Side-chain changes in a nanobody against an RNA-binding protein from Methanomicrobiales

Target, the Methanomicrobiales RNA-binding protein: MKLLGTVVKTCGSRLLIVRCDAARLPRLYGDVFSRRLRPIGKVVDIFGNVASPYAAVFCRGDHSQSAGEKLYTKGDGKWQKSRN

Starting nanobody, numbered sequentially along the chain: QVQLQESGGGLVQPGGSLRLSCAASGFTFGNSFMYWVRQAPEKGLEWVSTIFSFVDFTYYKDSVKGRFTVSRDNAKNTLYLQMNSLKPEDAAQYYCAKNDGRYGPLLLGGISRGQGTQVTVSS

Folding the sequences together gives this model.
């Protein structure tokens, strides 16, 4: 699991805006996980400038209280390899 | 096919205001993230603002927060950028844009945009 970033804003119950690092940009439509490594939704947009990128995450359930939370991705999808 | 047509640019004095419009067609407007981006001479494209169609979600680059307001009218398939307190640094060709849906991150992948509209700020 790689750190995606920190939720900076929620919109409605299911849309999260996450401040990202340009070195750790997610894949569009990649799965997103809570700090407890539970799947919560998917990346649906990536926007901003290289110096301050953001990801929009659409959640399966109500995450309206998620501001300040750290979120995670699998990165390039190779996390299940036995040796990394 | 995606078509975007910007208008409303012009010459304005510092501190003045302009309202840009973007007529959109060729895609489903209601489920789209839309953007305003700009390009000054000898500079790359710079993201300015984002809006999402279903909710009052808007987000802005730090240097325009409090001065610029993005909005949309879904019935008219039109995106707007209200620009107040304009500064010489805001002078640029302004484009409305849509993620192409085939590419990765916005400024690392492709976007669909129109021909742009010029904003000039001078005394």
């Amino acid at each position: 699991m790689k750190l995606l970033g920190t939720v900076v804003k929620t919109c409605g119950s299911r849309l999260l805006i996450v401040r990202c690092d340009a070195a750790r940009l997610p894949r569009l439509y990649g799965d997103v996980f809570s700090r407890r490594l539970r799947p919560i939704g998917k990346v649906v947009d990536i926007f901003g400038n290289v110096a301050s990128p953001y990801a929009a995450v659409f959640c399966r359930g109500d995450h309206s209280q998620s501001a300040g939370e750290k979120l995670y991705t699998k990165g390039d999808g190779k996390w299940q390899k036995s040796r990394n | 096919q995606v078509q975007l047509q910007e208008s409303g640019g012009g010459l304005v004095q510092p501190g003045g205001s302009l309202r840009l419009s973007c007529a959109a067609s060729g895609f489903t407007f209601g489920n789209s993230f839309m953007y305003w981006v700009r390009q000054a001479p000898e500079k790359g494209l710079e993201w300015v603002s984002t809006i999402f169609s279903f909710v009052d979600f808007t987000y802005y680059k730090d240097s325009v927060k409090g001065r610029f307001t993005v909005s949309r009218d879904n019935a008219k398939n039109t995106l707007y950028l209200q620009m107040n307190s304009l500064k010489p640094e805001d002078a640029a060709q302004y484009y409305c844009a849509k993620n192409d849906g085939r590419y990765g991150p916005l400024l690392l992948g492709g976007i669909s945009r129109g021909q742009g509209t010029q904003v000039t700020v001078s005394s």

All structures and outcomes here are computed predictions, not measurements, and real binding may differ.

1. Variant Phe57Arg, compared with the starting design as the reference, gives a predicted loss in affinity. In the binder's CDR2 loop, Phe57 lies against target Lys9, Cys11, Ile17 and Phe47. With arginine, the binder cannot be placed reliably, so its new contacts are unknown. A flexible, charged side chain plausibly suits this largely nonpolar patch poorly. The change is dropped.

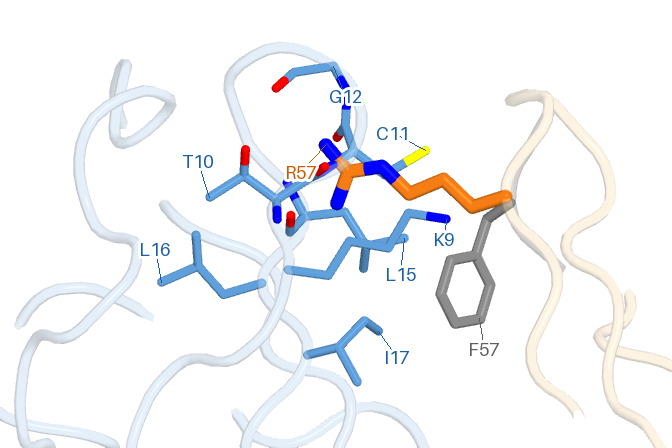
Phe57Arg laid onto the earlier pose, with the old side chain gray, the new one orange and target residues, including Lys9, Cys11 and Ile17, blue. These views use one predicted model apiece and draw its polar contacts as dashes; only those that persist from model to model count as bonds in the text.

2. Phe57Leu is likely a setback. Leucine keeps the position hydrophobic, yet again no trustworthy arrangement of the complex emerges. This suggests that covering target Cys11, Ile17 and their neighbors takes the breadth of an aromatic ring as well as nonpolar character. Phe57 stays.

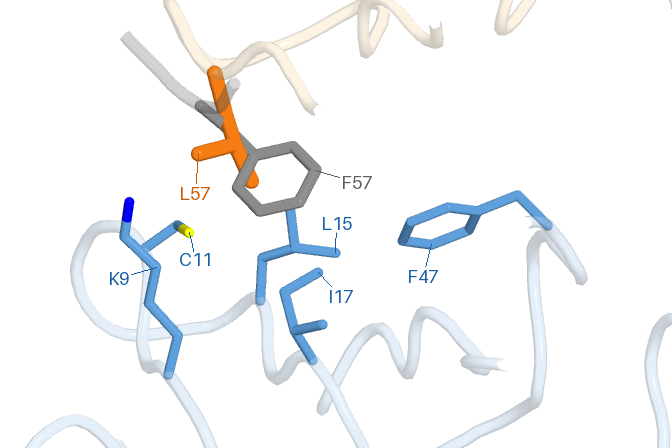
Phe57Leu beside target Lys9, Cys11, Leu15, Ile17 and Phe47.

3. There is reason to expect that Tyr35Lys makes binding neither stronger nor weaker. Tyr35, in CDR1, rests against target Asp45 and hydrogen-bonds to it. Lysine instead forms a salt bridge with Asp45 and touches target Phe47. The charge pairing may just repay the loss of the ring and the cost of taking lysine out of water. The reference is unchanged.

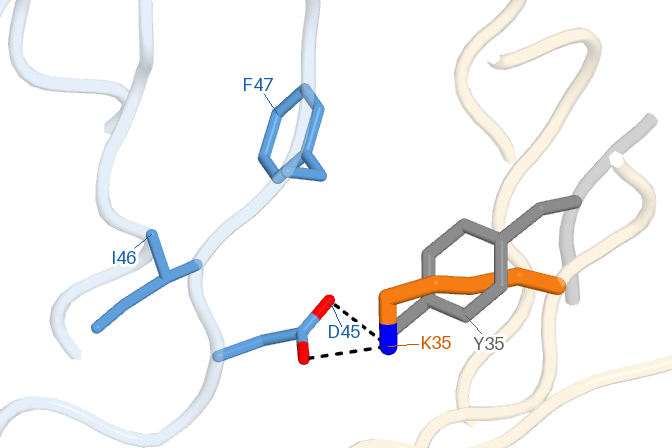
Tyr35Lys with target Asp45, Ile46 and Phe47.

4. Given Asn99Arg, the model expects greatly improved binding. Asn99, in CDR3, offers target Asp45 a hydrogen bond. Arginine makes a salt bridge there and also hydrogen-bonds to the backbone of target Ile46, while binder Tyr59 gains contact with target Ile17. Its long reach and branched, charged tip probably let it secure an acid and a strand backbone together. This variant becomes the reference.

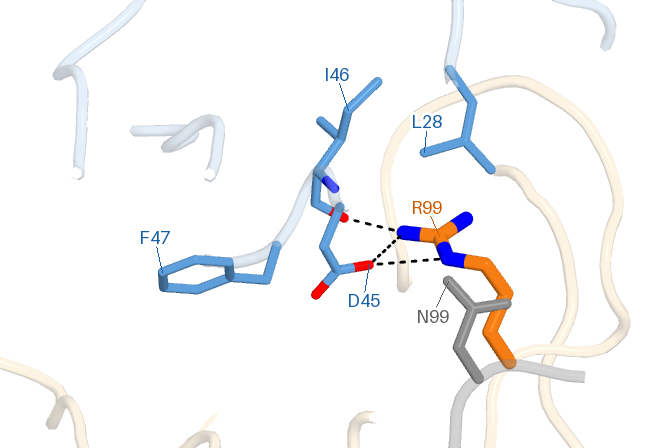
Asn99Arg with target Leu28, Asp45, Ile46 and Phe47.

5. Thr50Tyr is predicted to make a far worse binder. The small CDR2 threonine sits against target Phe47. Tyrosine keeps that contact and adds packing and a hydrogen bond with target Asp45, but binder Tyr35 loses its packing on Asp45 and binder Phe57 loses target Phe47. The larger ring appears to crowd its neighbors, so a new bond can come at a net cost. Thr50 stays.

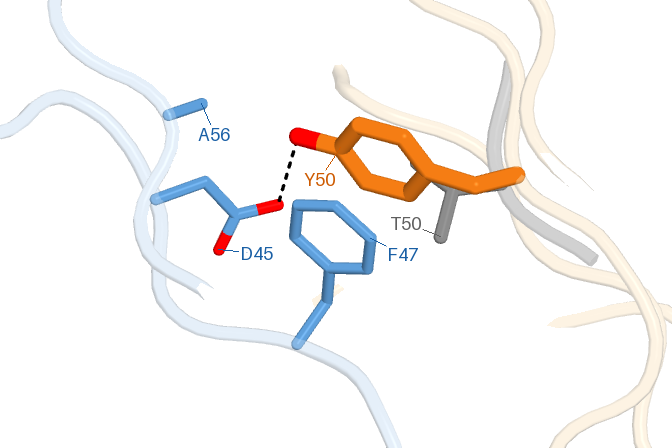
Thr50Tyr near target Asp45, Phe47 and Ala56.

6. The variant with Phe57Tyr and Leu106Ile is modelled as engaging the target more strongly than the reference does. Tyr57 keeps target Cys11 and Leu15, leaves Ile17 and Phe47, and hydrogen-bonds to the backbone of target Gly12. Binder Phe52 now covers target Leu15, Ile17 and Phe47, although binder Phe33 loses target Ala56. In CDR3, Ile106 retains leucine's backbone hydrogen bond with target Ile46 and adds packing on Phe47. Either change could account for the gain, and both enter the reference.

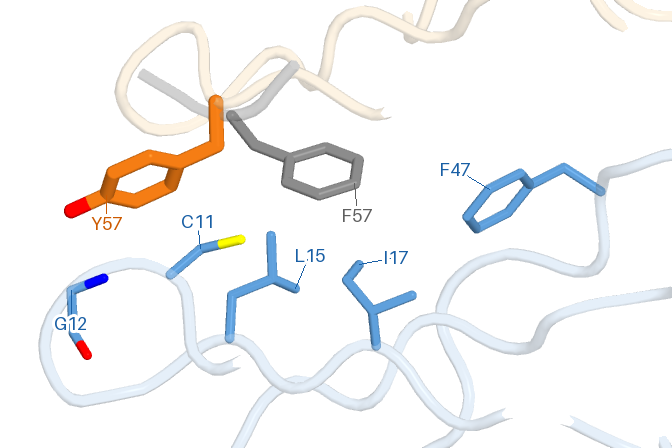
Phe57Tyr among target Cys11, Gly12, Leu15, Ile17 and Phe47.

7. Variant Pro105Ile shows a large computed loss in affinity. Pro105, in CDR3, nestles against target Leu25, Ile46 and Trp79, whereas isoleucine only grazes Ile46 and Gly48. Binder Ile106 picks up target Leu25, Gly48 and Asn49, but both it and binder Arg99 lose their hydrogen bonds to the target Ile46 backbone. Proline's ring restricts the main chain and probably holds the loop in a useful shape. It is retained.

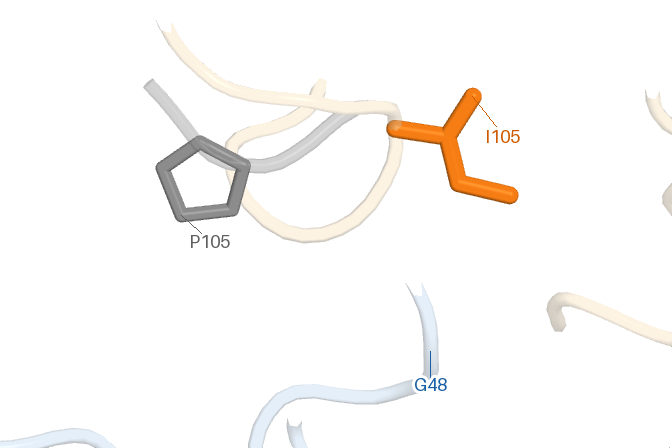
Pro105Ile near target Gly48, with the old binder laid onto the new pose.

8. Pro105Ile with Gly109Asn is likely a major setback. The binder shifts, and Ile105 trades proline's contacts for packing on target Phe47 and a backbone hydrogen bond with target Ile46. Binder Arg99 and Ile106 again lose their bonds to that backbone. Binder position 109 has no lasting contact as either residue, and asparagine there offers no evident rescue. Neither change is kept.

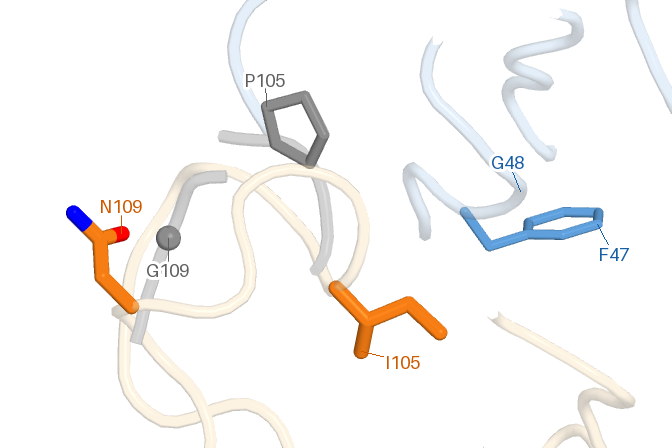
Pro105Ile and Gly109Asn with target Phe47 and Gly48, the old binder laid onto the new pose.

9. There is reason to expect that Tyr103Lys with Leu107Thr makes binding weaker. In CDR3, Tyr103 only brushes target Leu28 and Trp79, and lysine brushes Leu28 alone. Leu107 leans on target Asn49, while the shorter threonine scarcely reaches Gly48 and Asn49. Binder Ile106 also loses target Phe47. Looser packing along the loop is a plausible cause, though the two changes are not separated. Both are set aside.

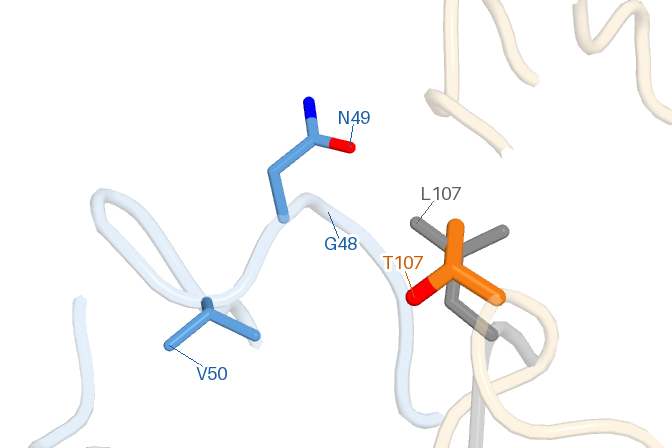
Leu107Thr beside target Gly48, Asn49 and Val50.

10. Given Tyr103Phe, the model expects essentially unaltered binding. Removing the hydroxyl exchanges glancing contacts with target Leu28 and Trp79 for packing against target Gln80. The hydroxyl therefore seems to contribute little at this loosely engaged position. The reference keeps Tyr103.

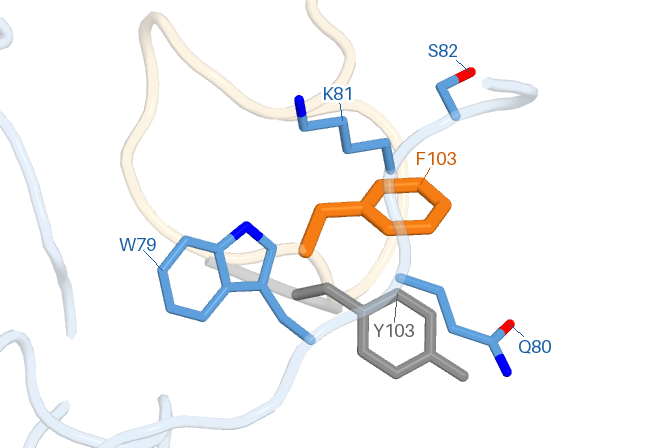
Tyr103Phe near target Trp79, Gln80, Lys81 and Ser82.

11. Phe54Ile with Pro105Ile makes for a much worse binder in the prediction. In CDR2, Phe54 touches target Phe58, but isoleucine finds no stable partner. Ile105 hardly reaches target Ile46 and Gly48, the binder moves, and its Arg99 and Ile106 lose their hydrogen bonds to the Ile46 backbone. This resembles Pro105Ile alone, so it says little about position 54. The reference stands.

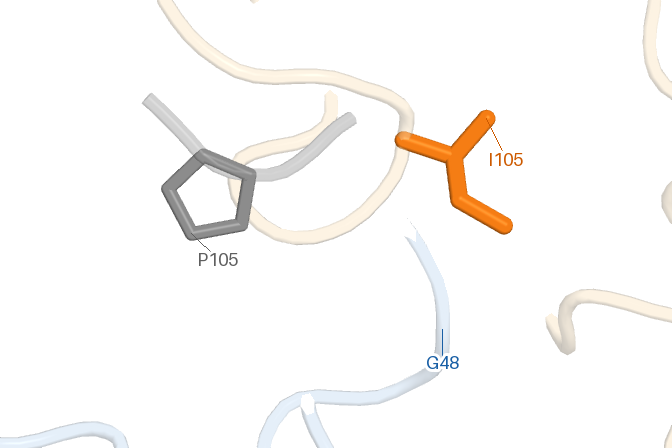
Pro105Ile and target Gly48, with the old binder superimposed on the new pose.

12. The Tyr59Val variant is expected to engage the target less strongly than the reference does. Tyr59, in CDR2, spans target Lys9, Ile17, Phe47 and Tyr54. Valine reaches only Ile17 and Phe47, and binder Tyr57 loses contact with target Leu15. A short, branched side chain seems unable to cover this broad strand surface. Tyr59 stays.

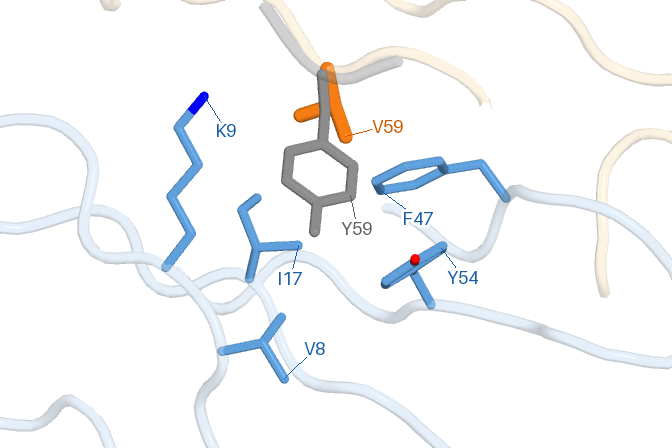
Tyr59Val with target Lys9, Ile17, Phe47 and Tyr54.

13. The variant combining Tyr57Asn and Tyr59Ser gives a large predicted loss in affinity. The two tyrosines cover a surface running from target Gly12 and Leu15 across to Phe47 and Tyr54. With small polar residues in their place, the binder's position is too uncertain to assign contacts. Loss of aromatic packing is the likely explanation, and both changes are discarded.

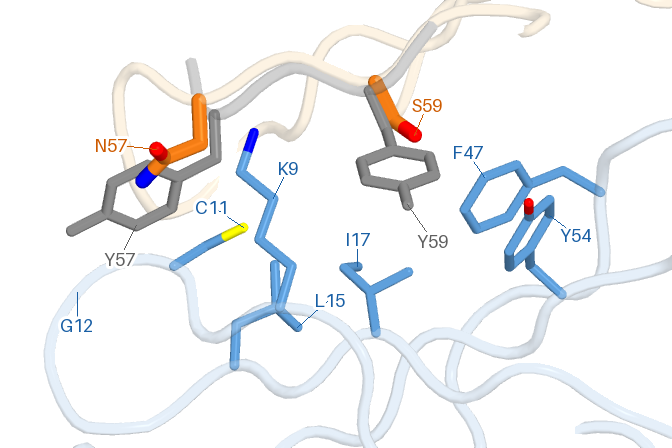
Tyr57Asn and Tyr59Ser with target Cys11, Gly12, Leu15, Ile17, Phe47 and Tyr54.

14. Tyr35His with Gly109Tyr is likely a severe setback. Histidine still hydrogen-bonds to target Asp45 but moves its packing to target Phe47, and Tyr109, like glycine, finds no consistent contact. The binder shifts: its Phe33 and Phe52 gain some contacts, but its Trp47 loses a backbone hydrogen bond to target Asn49, Phe52 leaves target Ala56, and Tyr57 stops packing on target Gly12. The contacts do not reveal which change drives the movement. Neither is kept.

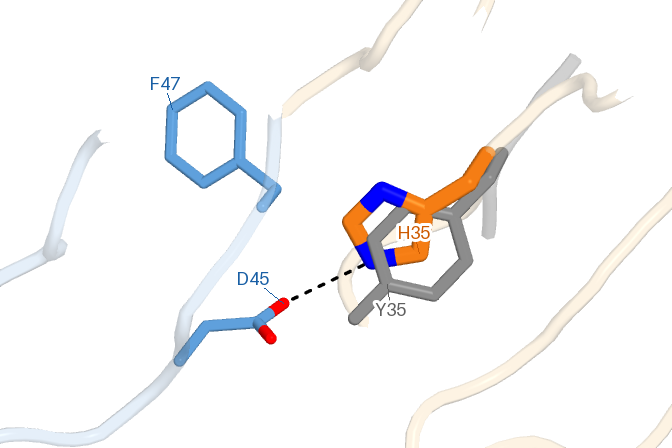
Tyr35His beside target Asp45 and Phe47.

15. There is reason to expect that Tyr103Lys with Leu108Glu makes binding stronger. Lys103 settles against target Leu28, which tyrosine only skims. Also in CDR3, Glu108 keeps leucine's contact with target Val50 and adds target Trp79. Neither forms a salt bridge with the target, so their carbon chains may be supplying useful packing. Tyr103Lys also appears in the unfavorable ninth variant, and neither change is tested alone, so the credit belongs to the pair. This variant becomes the reference.

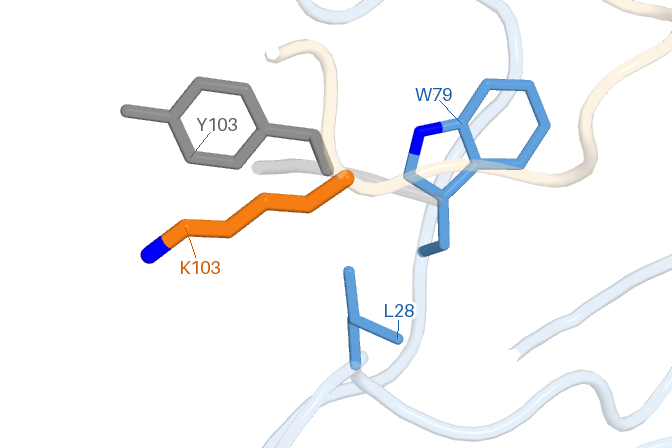
Tyr103Lys near target Leu28 and Trp79.

16. Given Tyr57Leu and Tyr59Ile, the model expects sharply diminished binding. Leu57 keeps target Cys11 and Leu15 and gains Lys9 and Ile17, but loses Gly12. Ile59 retains only target Phe47, giving up Lys9, Ile17 and Tyr54. A new contact between binder Val55 and target Cys11 does not compensate. Aliphatic side chains again seem poor substitutes for flat rings here, and both tyrosines stay.

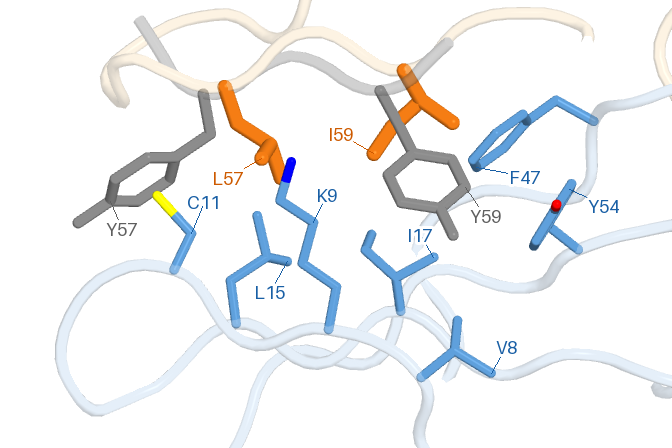
Tyr57Leu and Tyr59Ile with target Lys9, Cys11, Leu15, Ile17, Phe47 and Tyr54.

17. Phe54Ile with Pro105Ile, now made on the updated reference, is predicted to give a far worse binder. Binder position 54 has no persistent contact before or after. Ile105 loses target Trp79 but touches Leu25, the stretch from Ile46 to Val50, and Pro53, while binder Arg99 and Lys103 both lose target Leu28. Wider contact evidently need not help, consistent with proline mattering for loop shape. Both changes are dropped.

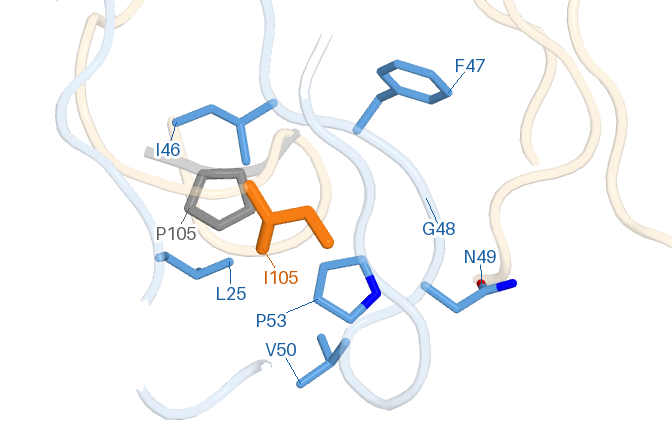
Pro105Ile among target Leu25, Ile46, Phe47, Gly48, Asn49, Val50 and Pro53.

The best design is variant 15, which carries Phe57Tyr, Asn99Arg, Tyr103Lys, Leu106Ile and Leu108Glu and is predicted to bind far better than the starting nanobody.

Its sequence: QVQLQESGGGLVQPGGSLRLSCAASGFTFGNSFMYWVRQAPEKGLEWVSTIFSFVDYTYYKDSVKGRFTVSRDNAKNTLYLQMNSLKPEDAAQYYCAKRDGRKGPILEGGISRGQGTQVTVSS

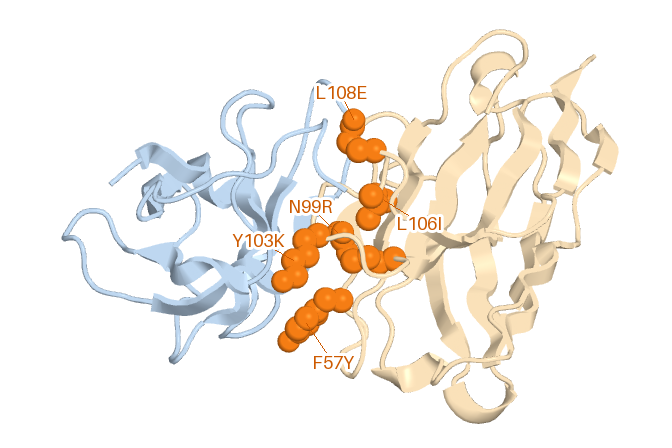
The final complex, with the target pale blue, the binder pale orange and the side chains that differ from the start as orange spheres.

The predictions favor a binder that holds the target's Asp45, Ile46 and Phe47 through both polar bonds and packing. Arginine at binder position 99, the only isolated gain, pairs with Asp45 and bonds to the Ile46 backbone. Binder Tyr35 also serves Asp45, with lysine doing about as well, and binder Ile106 adds a backbone bond to Ile46. Binder Phe33, Trp47 and Phe52 pack around this segment, though none is varied.

The predictions also favor aromatic rings at binder positions 57 and 59, over the target surface around Cys11, Ile17 and Tyr54, along with a small residue such as threonine at 50 and proline at 105. Binder position 103 is more tolerant: phenylalanine is neutral, and lysine is favored together with Glu108 while Leu107 is retained.

They argue against aliphatic, charged or small polar replacements at binder position 57, smaller side chains at 59, a bulky ring at 50 and isoleucine at 105. In these models, extra contacts at one position are worth little when they come at the expense of its neighbors.